Scientist: The target is a DUF7674 family protein from Edaphocola, possibly a single domain of it.

Target sequence: MIHKNEAAIAIIDIMPEAEQDIQTALNKGAFAVVQLFTQKIKQLVADERLAMAEQAMKIMDKIYGQGDHLLKLAVEHTFIFSLRSIAARTKNPCFWGCVPMGLYTAYIHQIYRSNI

Starting minibinder: QKKEEKIEKVARSATSTFNKILRVVKEYLRIKAEAGGEDDDADDKIILIVEDIFEDLLFNLFLILENQ

Structure prediction before any mutation:
Amino acid sequence: MIHKNEAAIAIIDIMPEAEQDIQTALNKGAFAVVQLFTQKIKQLVADERLAMAEQAMKIMDKIYGQGDHLLKLAVEHTFIFSLRSIAARTKNPCFWGCVPMGLYTAYIHQIYRSNI
Amino acid sequence: QKKEEKIEKVARSATSTFNKILRVVKEYLRIKAEAGGEDDDADDKIILIVEDIFEDLLFNLFLILENQ
């Protein structure tokens, strides 16, 4: 099980240029770390860098799957909550193919739970 | 432990409420488009703006709850 510190390390490993921003977010807590990572992924998708966005989403999937309860809540209510708008903004049909299965499954469950 | 349970309950309630509001906005836009025969691109932009507002509100709520 990983905590916010290990999540920050995993993000910095794939995005070393974000180290300062992630360290600042880490001081605010798990939600700030995951929100910053969500914004970085949104930017990659906006820039049409889907290969890198897919790599980043695999790290987000690891954080979701292996995270403590607070990390899982953070991923659900920041990144997964945002997936519909990310997909709508990109217009790229390959986007959903880049989303790891664990994150996609959670997204579908969130949609159907909210619709009921 | 109790803090995490409180955060989860608030998160679930807030997310459900935001999705209900979004549904009402979408239904309003659908009815307006049928009455006027309209610009679906403008309606899509309104929905994206509403979603951005919800994302910001939800994030700030959790930031407060985590740090109280």

All structures and outcomes here are computed predictions about the interface, not measurements.

In the binder's first helix, A11 rests against the target's H77. Is predicted binding up, down or flat after A11R?

Colleague: Down, by a lot. The mutant can't be placed on the target with any confidence. Arginine is probably too long for a spot that accommodates alanine's methyl group.

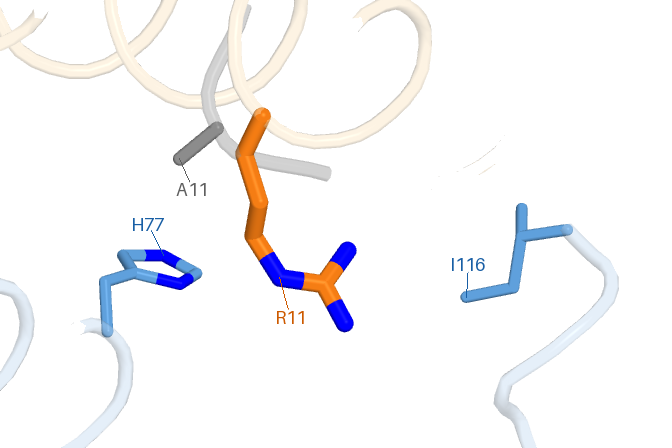
A11R near target H77 and I116, with the old side chain in gray, the new one in orange and target residues in blue. Here and below, any dashes link polar atoms that lie close in one sampled model; the text goes by what most predictions agree on, which may be fewer bonds.

Scientist: E4, early in that helix, only grazes target H69, L70 and L73. What would you expect from E4Y?

Colleague: Expect roughly unchanged binding. The tyrosine lies against H69 and L70, while binder L48 loses touch with target S85. Extra contact at this edge apparently adds little, so E4 stays.

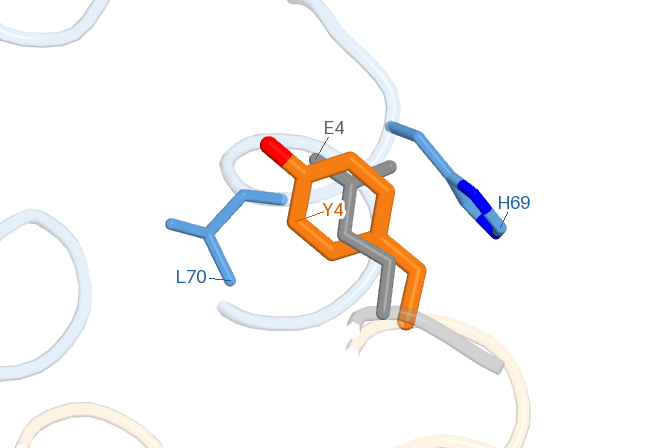
E4Y with target H69 and L70.

Scientist: In the binder's second helix, E51 forms a salt bridge with target R84 and touches S85. True or false: E51Y is predicted to cost some binding.

Colleague: False; it gains a great deal. Tyrosine lies against target F81, R84 and S85, and binder L22 reaches target I116, though binder T15 loses its contacts with H77 and F81. A broad ring covering aromatic and arginine surfaces seems worth more than the salt bridge. This mutant becomes the parent sequence.

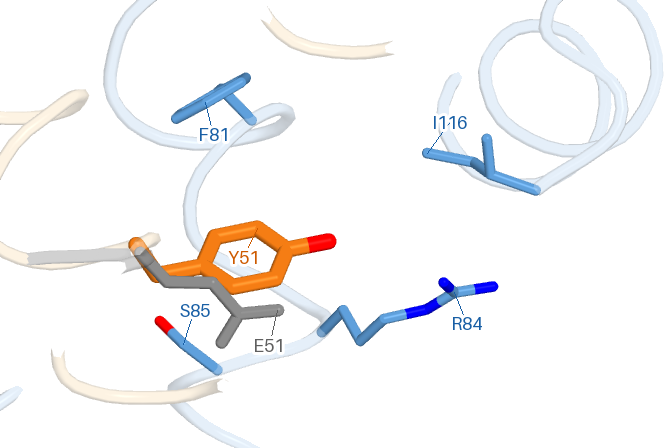
E51Y with target F81, R84, S85 and I116.

Scientist: L63, also in the second helix, just brushes target K28 and A32. Is modelled binding worse or better with L63H?

Colleague: Worse. Histidine settles against K28, and binder F59 picks up target F31, so the contacts don't explain the decline. L63 is kept.

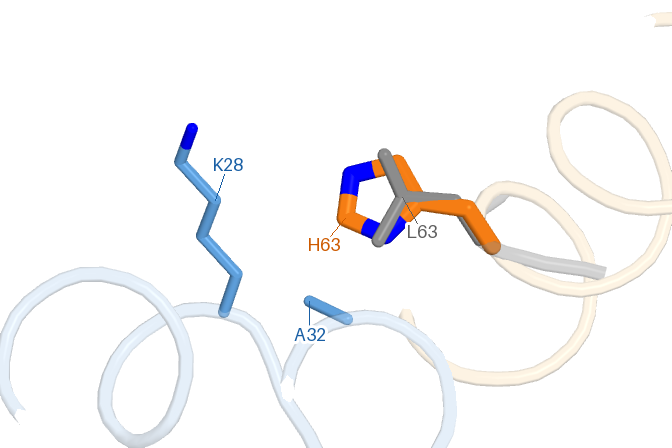
L63H with target K28 and A32.

Scientist: Its neighbor F62 sits against target F31 and H77. Tag the prediction for F62L: better, worse or tie.

Colleague: Better. Leucine keeps both partners. Binder L58 now reaches H77, F59 reaches F31, and Y51 hydrogen-bonds to target R84, although binder N19 and L22 lose contact around target S114 and I116. The smaller side chain may let the second helix seat more closely. F62L joins E51Y in the parent sequence.

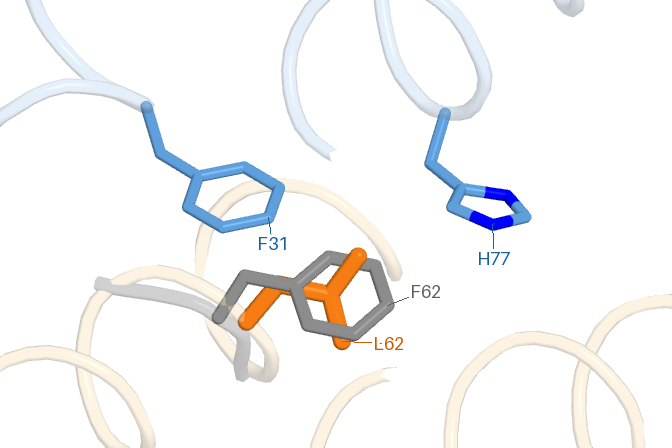
F62L with target F31 and H77.

Scientist: Near the end of that helix, E66 touches target G29, A30, F31 and L70, and hydrogen-bonds to the backbone of A30 and F31. Up, down or flat in the predictions after E66F?

Colleague: Sharply down, with no dependable arrangement of the complex. Glutamate probably caps the exposed backbone NH groups where a target helix begins, which phenylalanine cannot do.

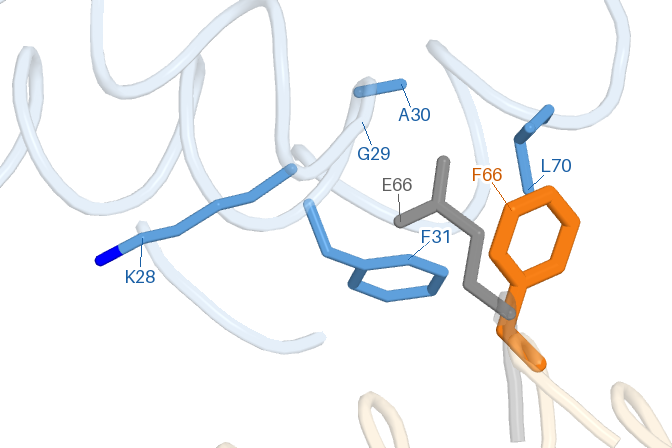
E66F with target K28, G29, A30, F31 and L70.

Scientist: Midway along the second helix, E55 makes a salt bridge to target K42, hydrogen-bonds to S85, and touches F81 and S82. What should I expect with E55L?

Colleague: Much weaker binding, likely. Leucine still meets F81 and S82, but the salt bridge and hydrogen bond vanish, and nearby contacts shift. Hydrophobic contact apparently can't compensate for leaving K42 and S85 without this polar partner.

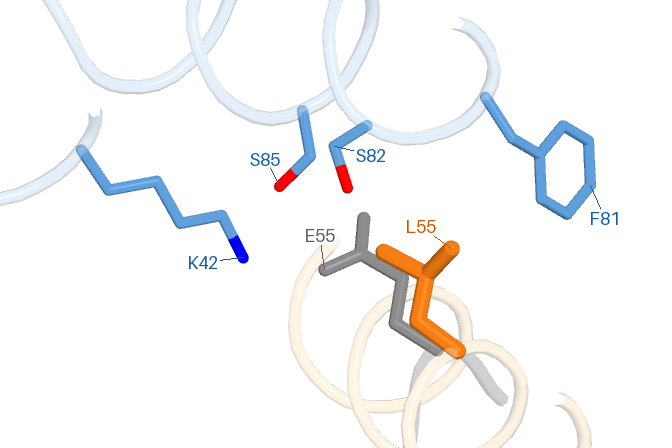
E55L with target K42, F81, S82 and S85.

Scientist: Back to E66 and its hydrogen bonds to the target's A30 and F31 backbone. True or false: E66M would give up some computed binding.

Colleague: True, a large amount. Again the binder's position is left uncertain. Methionine is flexible and closer to glutamate in shape, which suggests that the missing carboxylate matters more than bulk alone.

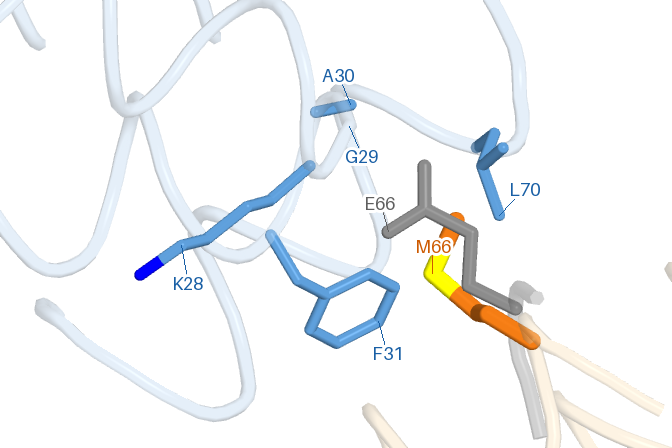
E66M with target K28, G29, A30, F31 and L70.

Scientist: L48, earlier in the second helix, leans on target R89. Does L48R make predicted binding worse or better?

Colleague: Far worse. The arginine still touches R89, but that puts positive charge beside positive charge. Binder Y51 also loses its hydrogen bond to target R84, and E55 its contact with S82. Repulsion plausibly unsettles this stretch.

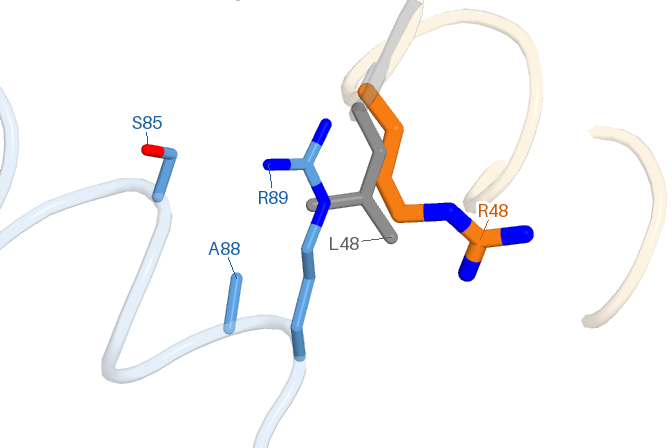
L48R with target S85, A88 and R89.

Scientist: The binder's L58, in the same helix, nestles against target H77 and F81. Better, worse or tie for L58R in the model?

Colleague: Worse, by a wide margin. Arginine keeps both contacts and even hydrogen-bonds to the side chain and backbone of H77. Those bonds probably don't repay the cost of burying a charge between aromatic rings.

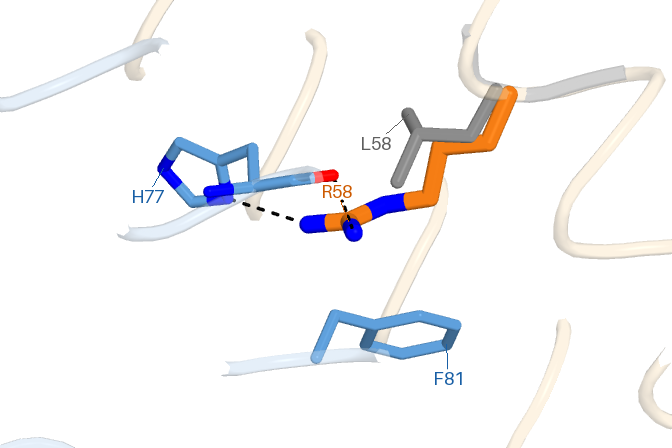
L58R with target H77 and F81.

Scientist: Return to E55, which pairs with target K42, hydrogen-bonds to S85 and touches F81 and S82. Is computed binding up, down or flat after E55Q?

Colleague: Down. Glutamine retains only the F81 contact. The loss is smaller than with leucine, perhaps because glutamine is still polar, but both mutants point to a need for the negative charge.

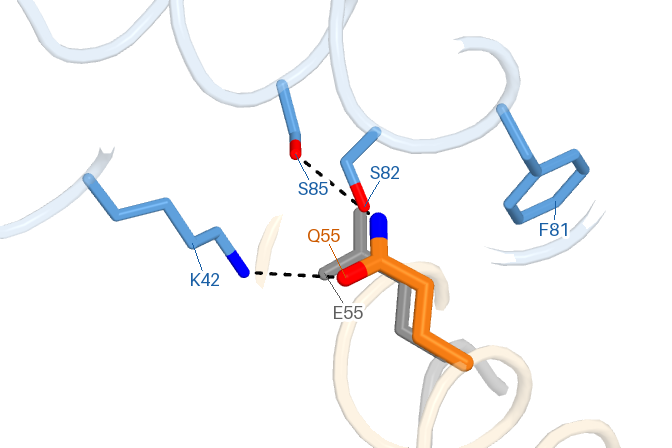
E55Q with target K42, F81, S82 and S85.

Scientist: A helical turn earlier, binder D52 forms a salt bridge with target R89. What would you expect of D52K?

Colleague: Expect far weaker binding. Lysine finds no lasting contact with the target, and binder Y51 loses its hydrogen bond to R84. Reversing the charge removes R89's partner and probably adds repulsion, as with L48R.

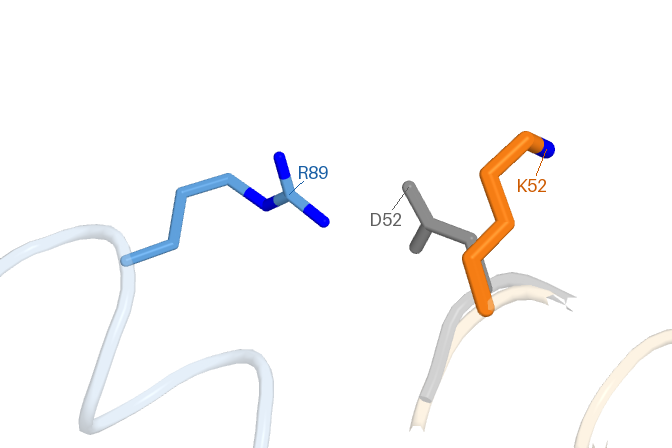
D52K with target R89.

Scientist: In the first helix again, A11 sits against target H77. True or false: A11L would lower predicted binding.

Colleague: True, and steeply. Leucine still touches H77, and the first helix gains hydrogen bonds to target H69 and S114, but binder F59 loses target F31. With arginine also faring badly, the likely issue is size: a larger residue here may wedge the surfaces out of alignment.

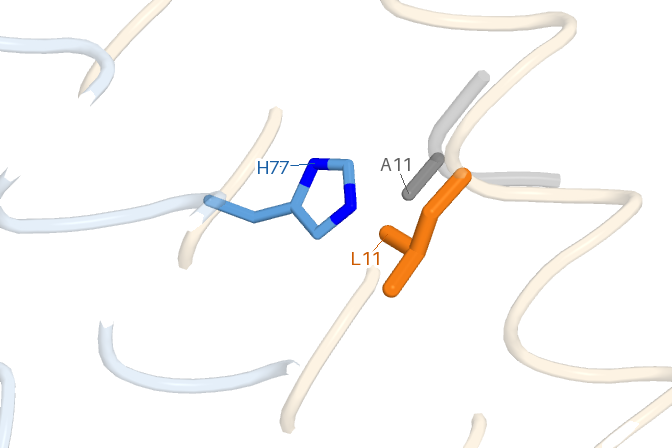
A11L with target H77.

Scientist: Further along that helix, F18 contacts target F81. Is binding predicted to be worse or better with F18L?

Colleague: Better. Leucine keeps the F81 contact. Binder I7 reaches target L70, while E8 and T15 hydrogen-bond to target H69 and H77, respectively. There are losses too, including binder Y51's hydrogen bond to R84. Trimming the ring may let the first helix lie more snugly. F18L goes into the parent sequence.

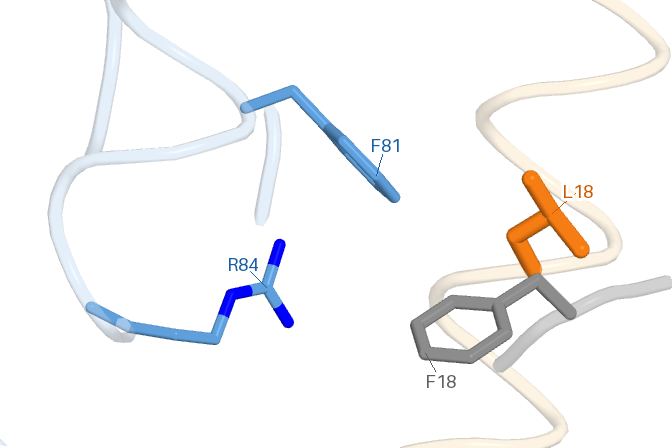
F18L with target F81 and R84.

Scientist: In this parent sequence, E66 touches target G29, F31 and L70 and still hydrogen-bonds to the A30 and F31 backbone. How would you tag the prediction for E66W: better, worse or tie?

Colleague: Much worse, and no reliable binding position emerges. Tryptophan, like phenylalanine and methionine, lacks oxygens to accept those hydrogen bonds, which is probably the shared problem.

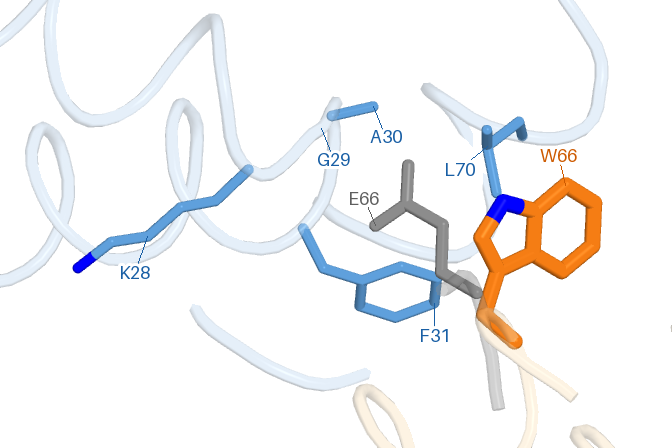
E66W with target K28, G29, A30, F31 and L70.

Scientist: In the first helix, E8 hydrogen-bonds to target H69 and touches L73. Up, down or flat for modelled binding after E8Q?

Colleague: Down. Glutamine keeps L73 but loses the bond to H69, which binder E4 takes up instead. Binder I7 also loses target L70, and T15 loses H77. The carboxylate at position 8 may help hold this helix in register, so E8 stays.

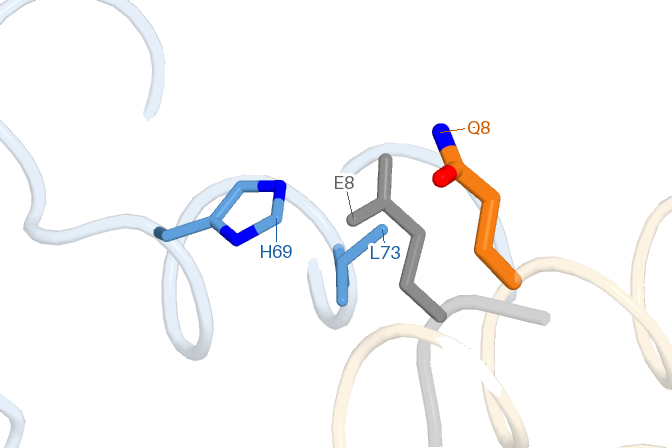
E8Q with target H69 and L73.

Scientist: Which design comes out best overall?

Colleague: The one carrying F18L/E51Y/F62L. Its predicted binding is far better than the starting design's, and its interface is modelled with confidence.

Final sequence: QKKEEKIEKVARSATSTLNKILRVVKEYLRIKAEAGGEDDDADDKIILIVYDIFEDLLFNLLLILENQ

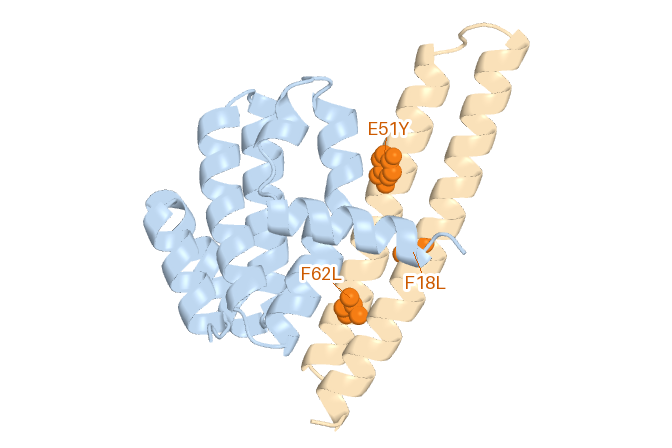
The whole final complex, with the target in pale blue, the binder in pale orange and side chains that differ from the start as orange spheres.

Scientist: So what does this target want from a binder?

Colleague: The predictions favor a closely fitted hydrophobic center over the target's F31, H77 and F81. On the binder, that means a small alanine at 11, leucine at 58, and leucine rather than phenylalanine at 18 and 62. Tyrosine at 51 does better than glutamate against target R84 and S85.

Around that center, they favor acidic binder residues with specific target partners: E66 for the A30 and F31 backbone, E55 for K42 and S85, D52 for R89, and E8 for H69.

They argue against enlarging binder position 11, putting a charge at 58, placing positive residues at 48 or 52 beside target R89, or removing those acidic anchors. Extra contact at the edges, from tyrosine at 4 or histidine at 63, brings no predicted gain.